Side-chain substitutions in a nanobody against a Giardia proteasome subunit

The target was alpha subunit 6 of the Giardia 20S proteasome, part of the cell's protein-degrading machinery. The site consisted of a short stretch of strand and a neighbouring helix.

Target sequence: MSYDSDVATFSPTGKLNQITYAMEAPSFGSPSVGLASKDAVVLVAVRRQTTPLSSFQDKLFEVDKHIGICISGIYADAYKMLRLLRDECTEYTYVYDTPHPVGPLVAKLAEDAQARTQFWGYRPYGASLLIGGIDTRNNKQTPRLYVLSPNAVFKEYRAVSLGMGSQTINTHLKSHVDEYENASVERLIALALDSLGTGVKDCRPSEKNLSIGVLDRTTGGVLRILTKEEILPHIQRFELDNPLQDIDQDSDNLD

Starting nanobody: QVQLQESGGGLVQAGGSLRLSCTTSGFTDNYYVMSWFRQAPGEEREFVGEIRLGGGSTRYADSVKGRFTISRDNAKNTFYLQMNSLKTEDTAVYYCARRDALIVNPEDEDNYDPWGQGTQVTVSS

Predicted starting complex, target first:
């Protein structure tokens, strides 16, 4: 008996290549960052404009009042995942009259993503989701932050980035790992912007390209997407702390 | 490309002590957590303890608190599990593993990469 009959439902060479390619797609998207404290989750996304005449493509979406996501990778796949999340939250609330818990929601989407890696005629999703939300249990609200990857693996994070330059951005996030638990929302936003500033230059945060979502249990745990006016002070502080003139300075060891 | 290698396992009588080492083949900076797990025959791997490389804080499973200590040397390439007051229940293959400090759930073995190959500890009565 060859290994082929045991793997027929599970085509290892072809399916491994599909998964490998799907895992690469999110790294080409514009960056996003999520940070969680004991009180809040902050989601920050840099949008890209694909042509001079097009609007910036949204990356930060509401799933439910208590849950937001950032997408990275193949946009059509991410929209399908968003629709599945929204439908699941709506059904759960209809049946149980409570908001959907974040972890089980992510796990349910991961089951769908896993099925796409295993069944004939399906391909893996080519998108990652950065999922932030507030769990409410016994009147206690707890911030949660997850990433779901195309291989159907999901993990809970204190902070994490997706998209272009995410390795460098994650290195910056790691250097501040002790600060997140007790950080204010203002400090979380500052750390998010500073980390994005370490990434690729084409995706530097600006008032034109930035979306910020806040889930804060001390103000009700409902997703707030900041207005342009609310974003501006954060960008102004970011510019003062991270000036653009590194390539014009020759005082450092140019590297 | 970072590889982990455990050593120091062996046979020891109950009440005795043993020190395990975990040596890394590559760079592991202050932004990681190094953990010890163990797996008794027929059991799933269980968390033993961890050391966060930034700041050096440690945490231990209840079953080993007060008996086991995790440390690292100043060269930062070797991590130790000092096991004192060993019991027959401590018999297992012991693994070291690395976790990103940003990941929240320290006891979930899926959060670790890489893993060592393990070293056998046998505690005789």
């Amino acid at each position: 008996m060859s290994y082929d009959s045991d793997v027929a439902t599970f085509s290892p060479t072809g399916k491994l290549n599909q998964i490998t390619y799907a895992m690469e797609a999110p790294s080409f998207g514009s960056p996003s960052v999520g940070l969680a404290s004991k009180d809040a989750v902050v989601l920050v996304a840099v949008r890209r404009q694909t042509t001079p005449l097009s609007s910036f493509q949204d990356k930060l979406f509401e799933v439910d009042k208590h849950i937001g996501i950032c997408i990275s990778g193949i946009y059509a796949d991410a929209y399908k995942m968003l629709r599945l999340l929204r439908d699941e939250c709506t059904e759960y609330t209809y049946v149980y009259d409570t908001p959907h818990p974040v972890g089980p929601l992510v796990a349910k989407l991961a089951e769908d993503a896993q099925a796409r890696t295993q069944f004939w005629g399906y391909r893996p999703y080519g998108a990652s989701l950065l999922i932030g939300g507030i769990d409410t249990r016994n009147n206690k609200q707890t911030p949660r932050l997850y990433v779901l990857s195309p291989n159907a693996v999901f993990k809970e994070y204190r902070a994490v980035s997706l998209g272009m330059g995410s390795q460098t951005i994650n290195t910056h996030l790691k250097s501040h790992v002790d600060e997140y638990e007790n950080a204010s929302v203002e400090r979380l936003i500052a750390l998010a912007l500073d980390s994005l500033g370490t990434g690729v230059k084409d995706c530097r945060p600006s008032e034109k390209n930035l979306s910020i979502g806040v889930l804060d249990r001390t103000t009700g745990g409902v997703l707030r997407i900041l207005t342009k006016e609310e974003i501006l002070p954060h960008i102004q502080r970011f510019e003062l702390d991270n000036p653009l003139q590194d390539i014009d300075q020759d005082s450092d060891n140019l590297d | 490309q970072v590889q982990l290698q455990e050593s120091g396992g062996g046979l020891v009588q109950a009440g005795g002590s043993l020190r395990l080492s975990c040596t890394t083949s590559g760079f592991t900076d202050n932004y990681y957590v190094m953990s010890w797990f163990r797996q008794a025959p027929g059991e799933e791997r269980e968390f033993v303890g961890e050391i966060r490389l930034g700041g050096g804080s440690t945490r231990y499973a209840d079953s080993v608190k007060g008996r086991f200590t995790i440390s690292r040397d100043n060269a930062k390439n070797t991590f130790y599990l000092q096991m004192n007051s060993l019991k027959t229940e401590d018999t297992a293959v012991y693994y070291c593993a690395r976790r990103d400090a940003l990941i929240v759930n320290p006891e979930d073995e899926d959060n670790y990469d890489p893993w060592g190959q393990g070293t056998q500890v046998t505690v005789s009565s």

All structures and binding effects described here were predicted by computer, and none was measured. Residues are numbered sequentially along each chain, without an antibody numbering scheme.

In the starting model, the nanobody's CDR3 loop ran along the strand, with Leu102 and Val104 making backbone hydrogen bonds to target Arg158 and Glu156. Binder Tyr31 lay against the helix, where binder Arg52 and Asp100 formed salt bridges with target Asp178 and Lys174. Each variant was compared with the reference, meaning the best design up to that point.

With A101I in CDR3, binding was predicted to improve. Alanine had only grazed target Val177, whereas isoleucine rested against both Val177 and Lys174 and made a backbone hydrogen bond to Arg158. The larger nonpolar side chain probably covered the helix better, and this variant became the reference.

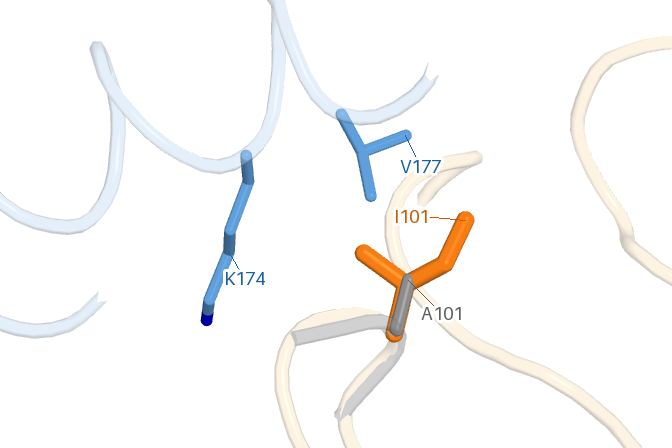
A101I beside target Lys174 and Val177, with the old side chain gray, the new one orange and target residues blue. In every panel, a dashed line is a polar contact in that particular model; the text goes by what most predictions agree on, which may be fewer bonds.

After I103V, the modelled interaction was essentially undisturbed. Valine, one carbon smaller, lost touch with target Lys155 but still met Tyr157, which suggested that the aromatic ring was the more important partner. The reference kept isoleucine.

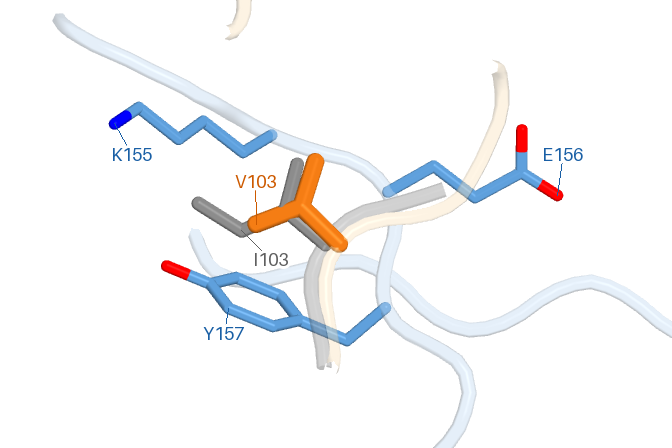
I103V beside target Lys155, Glu156 and Tyr157.

L102W was a large predicted setback. Leucine had nestled between strand and helix, among target Ala159, Leu173, Lys174 and Val177. With tryptophan, the nanobody could not be placed reliably, perhaps because the double ring was too bulky for that space.

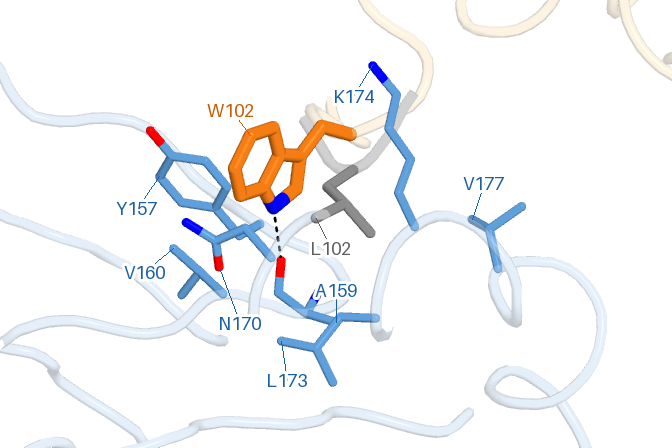
L102W among target Ala159, Leu173, Lys174 and Val177.

When Y31S, I101L, L102H and V104Y were made together, predicted binding was severely compromised. All four original residues had touched the target, and no dependable bound structure emerged without them. A polar histidine in leucine's nonpolar niche was a plausible cause, but its effect could not be separated from the rest.

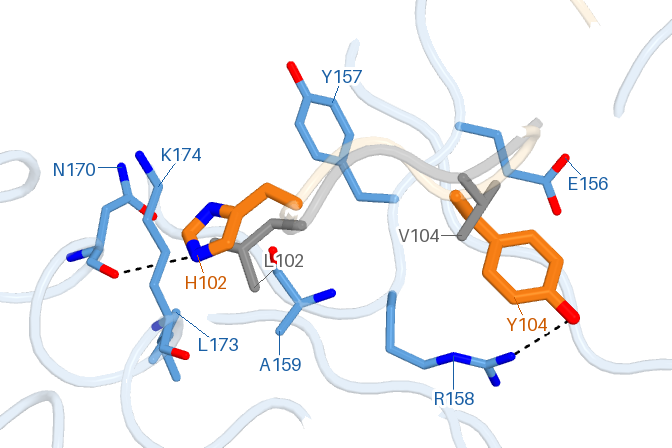
L102H and V104Y near target Glu156, Tyr157, Arg158 and Leu173.

Following D100G, the computed interaction held roughly steady. Glycine gave up the salt bridge to target Lys174 and made no lasting contact in its place. That bridge apparently added little, as often happens when water competes for both charges. Asp100 stayed in the reference.

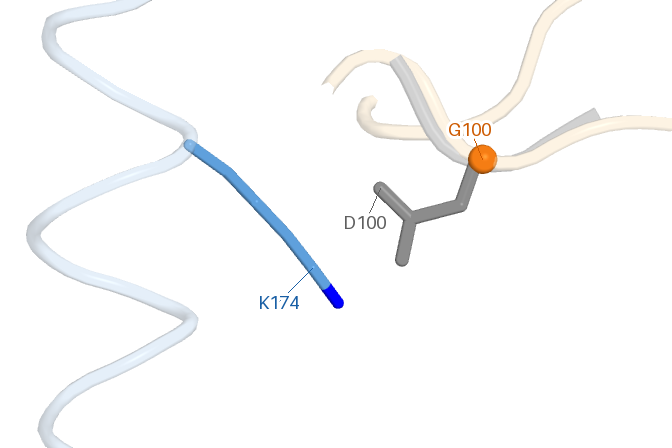
D100G beside target Lys174.

The combination of L53A and G55S in CDR2 with E107Y and E109P in CDR3 was a predicted improvement. None of these positions held a stable contact with the target before or after, so the contacts did not explain the gain. An effect on loop shape or overall charge was possible. All four substitutions were carried into the new reference.

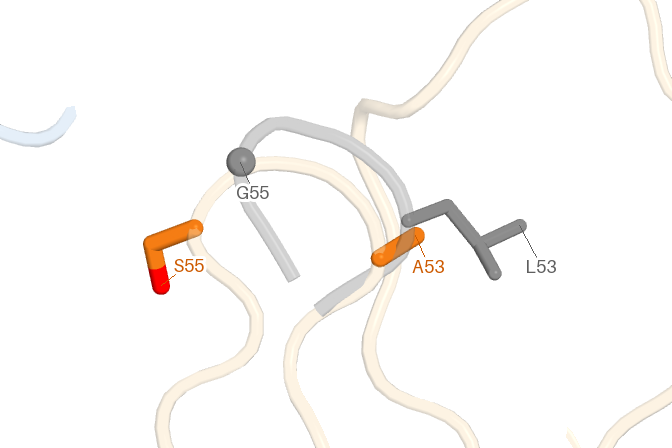
L53A and G55S, with no target residue near enough to draw.

With V104I, binding was expected to stay about the same. Isoleucine preserved the backbone hydrogen bond to target Glu156 and lay along Glu156, Tyr157 and Arg158, just as valine had. The extra carbon found no new partner, and valine was retained.

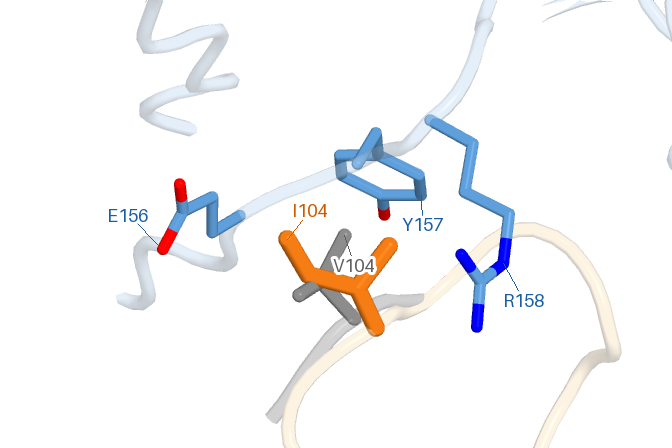
V104I beside target Glu156, Tyr157 and Arg158.

Owing to I103R, the modelled interaction was undermined. Arginine still touched target Tyr157, but it also brought a positive charge up against target Lys155. Repulsion probably outweighed the added contacts, including a backbone hydrogen bond from binder Asp110 to that same lysine.

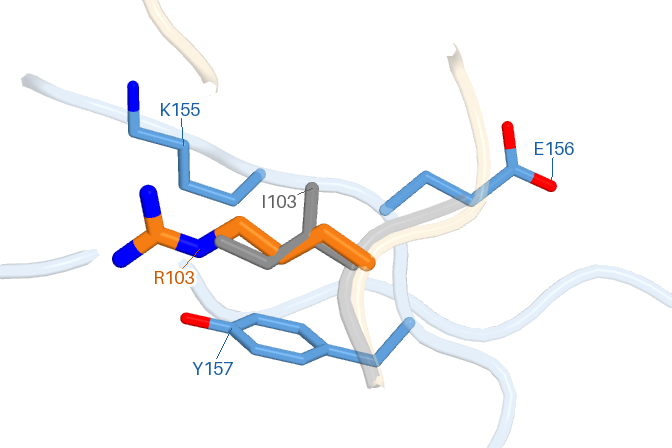
I103R beside target Lys155, Glu156 and Tyr157.

Y31L in CDR1 was predicted to be a wash. Leucine leaned on target Lys174 and Ser175 as tyrosine had, so this patch of helix did not seem to require an aromatic ring. The reference was unchanged.

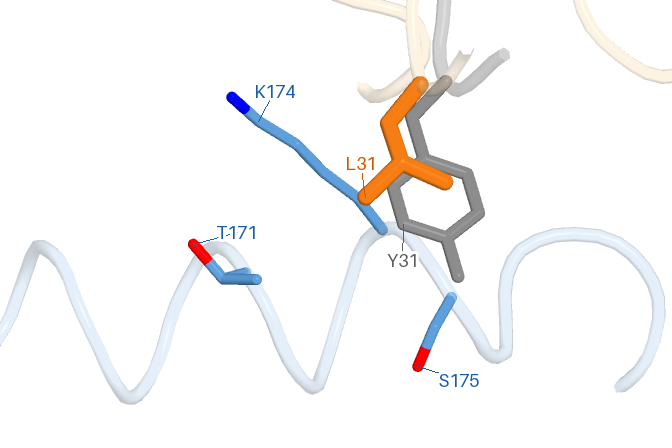
Y31L beside target Thr171, Lys174 and Ser175.

When D100R, I101F, L102F and N111Y were combined, predicted binding fell sharply, and the model gave no trustworthy placement. Arginine put a positive charge where aspartate had paired with target Lys174, two rings replaced the aliphatic side chains against the helix, and tyrosine replaced an asparagine that had brushed target Lys155. Repulsion and crowding may both have contributed.

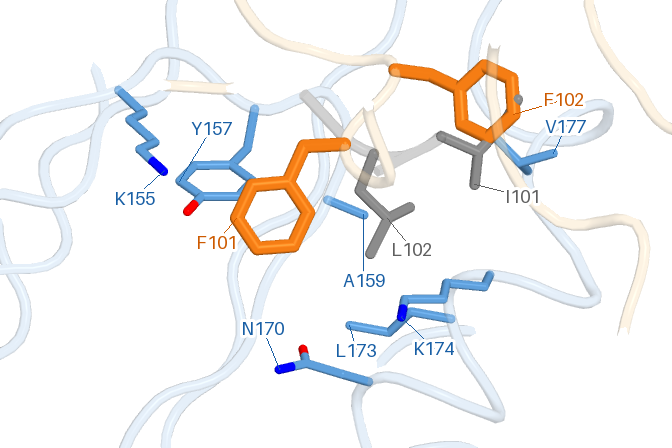
L102F and I101F laid onto the reference's pose, near target Ala159, Leu173, Lys174 and Val177.

After Y31F, R52H, L102S and I103V, the computed interaction weakened. Binder Phe31 and Val103 kept their predecessors' contacts, but His52 lost the salt bridge to target Asp178. Ser102 held the backbone hydrogen bond to target Arg158 while giving up leucine's contacts with Ala159, Leu173 and Lys174. Either loss could have accounted for the decline.

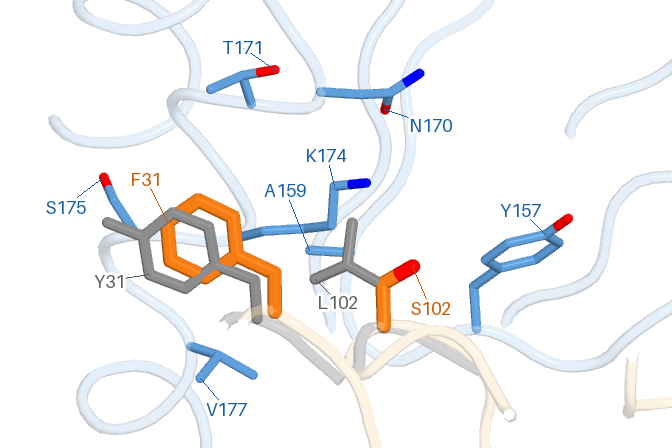
L102S and Y31F near target Ala159, Lys174 and Ser175.

L102F on its own was a predicted setback. Phenylalanine kept leucine's contacts and reached further, to target Val177 and Tyr180, but binder Ile101 lost its contact with target Lys174. The ring may have displaced its neighbour, so that touching more of the target came with a poorer fit.

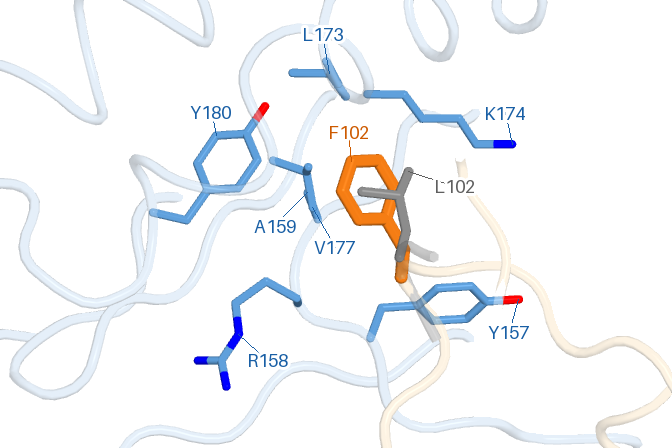
L102F among target Ala159, Leu173, Lys174, Val177 and Tyr180.

With Y31D, I101D, D110K and N111D, expected binding hardly moved. Binder Asp101 and Asp111 formed salt bridges with target Arg158 and Lys155, and binder Arg52 gained one with target Glu181. However, Asp101 left target Lys174 and sat near the like-charged Asp178, Arg52 approached the like-charged Arg158, and binder Asp31 no longer reached target Ser175. Gains and costs seemed to cancel, and the reference stood.

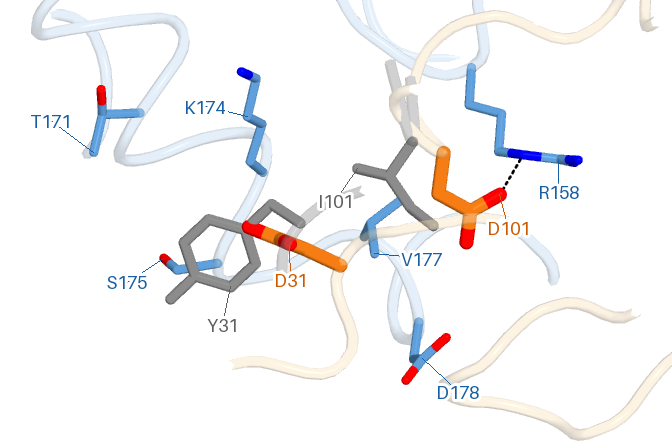
I101D and Y31D near target Arg158, Lys174, Val177 and Asp178.

Following I103V, now made in the updated reference, the modelled interaction was again undisturbed. Valine kept the contact with target Tyr157, and binder Leu102 picked up one with target Val177. Either branched side chain appeared adequate, and isoleucine remained.

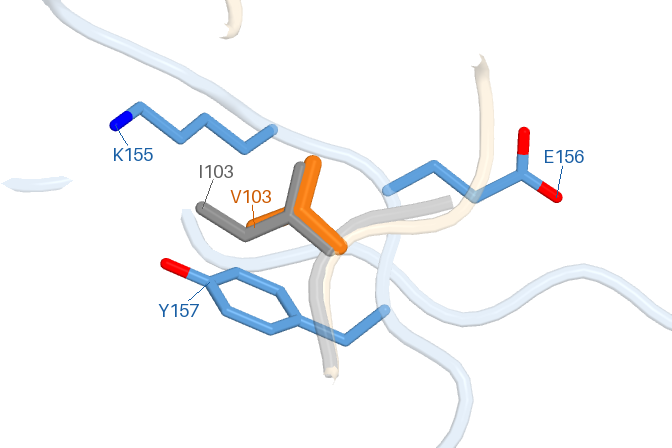
I103V near target Lys155, Glu156 and Tyr157.

The set of Y31F, R52Y, D100G and I103V was a major predicted setback, leaving no credible bound arrangement. It removed the partners of both target Asp178 and Lys174. Because D100G and I103V had each been tolerated alone, losing binder Arg52, or both bridges at once, was a reasonable suspect.

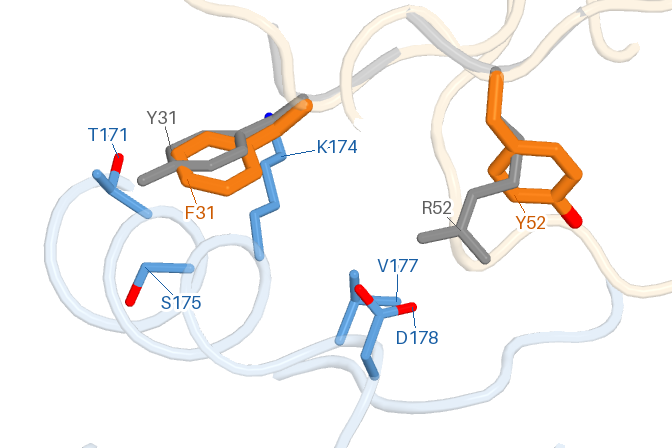
Y31F and R52Y laid onto the reference's pose, near target Lys174, Ser175 and Asp178.

With D100W, binding was predicted to suffer. Tryptophan traded the salt bridge to target Lys174 for contacts with Tyr157 and Asn170, while binder Asp29 took over the lysine. Since glycine had been tolerated here, the ring's bulk was a likelier cause than the missing charge.

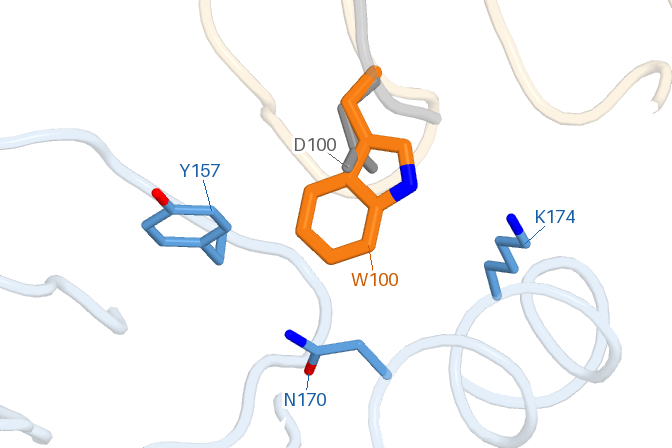
D100W beside target Tyr157, Asn170 and Lys174.

Owing to T28I, M34I, R52D and A53L, the computed interaction was undermined. Of the replaced residues, only Arg52 had steadily engaged the target, and aspartate could not reproduce its pairing with target Asp178. That loss probably mattered despite a regained backbone hydrogen bond from binder Ile101 to target Arg158, though the other substitutions may have acted indirectly.

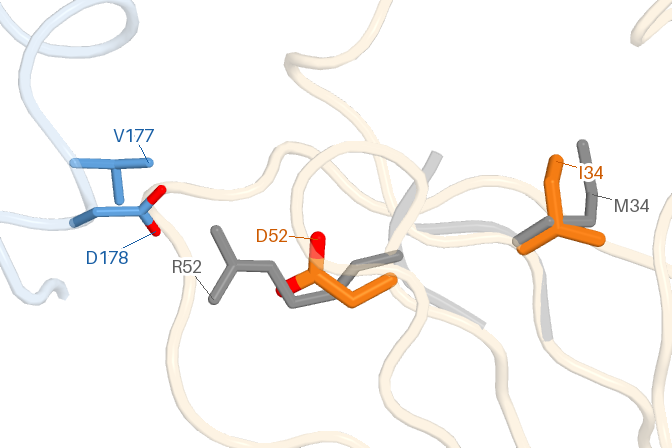
R52D and M34I, shown with target Val177 and Asp178.

The best design overall carried L53A, G55S, A101I, E107Y and E109P. Its predicted binding was far better than the starting nanobody's, and its interface was modelled with confidence.

Final nanobody: QVQLQESGGGLVQAGGSLRLSCTTSGFTDNYYVMSWFRQAPGEEREFVGEIRAGSGSTRYADSVKGRFTISRDNAKNTFYLQMNSLKTEDTAVYYCARRDILIVNPYDPDNYDPWGQGTQVTVSS

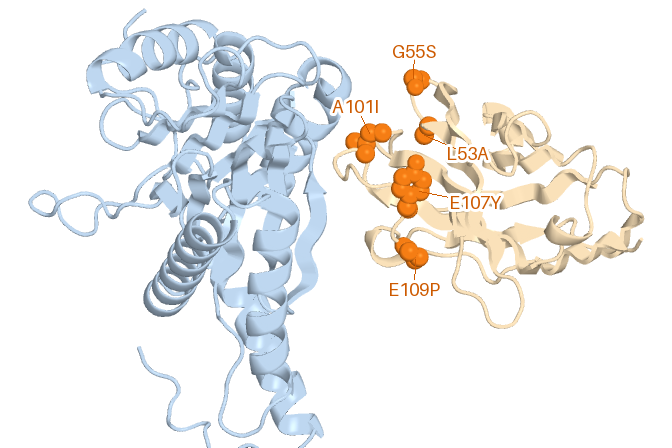
The final complex, with the target pale blue, the binder pale orange and side chains that differ from the start as orange spheres.

The predictions favored a binder whose CDR3 paired with the target strand through the backbones of residues 102 and 104 and presented medium-sized aliphatic side chains. Leucine suited the niche at binder position 102, isoleucine at 101 covered target Lys174 and Val177, and either valine or isoleucine served at 103 and 104. Arginine at binder position 52 looked worth keeping opposite target Asp178, although it was never replaced alone. Binder positions 31 and 100 were more forgiving, and Ala53, Ser55, Tyr107 and Pro109 were favored as a group. The changes to avoid in the binder were large rings at 102, tryptophan at 100 and a positive charge at 103, next to target Lys155.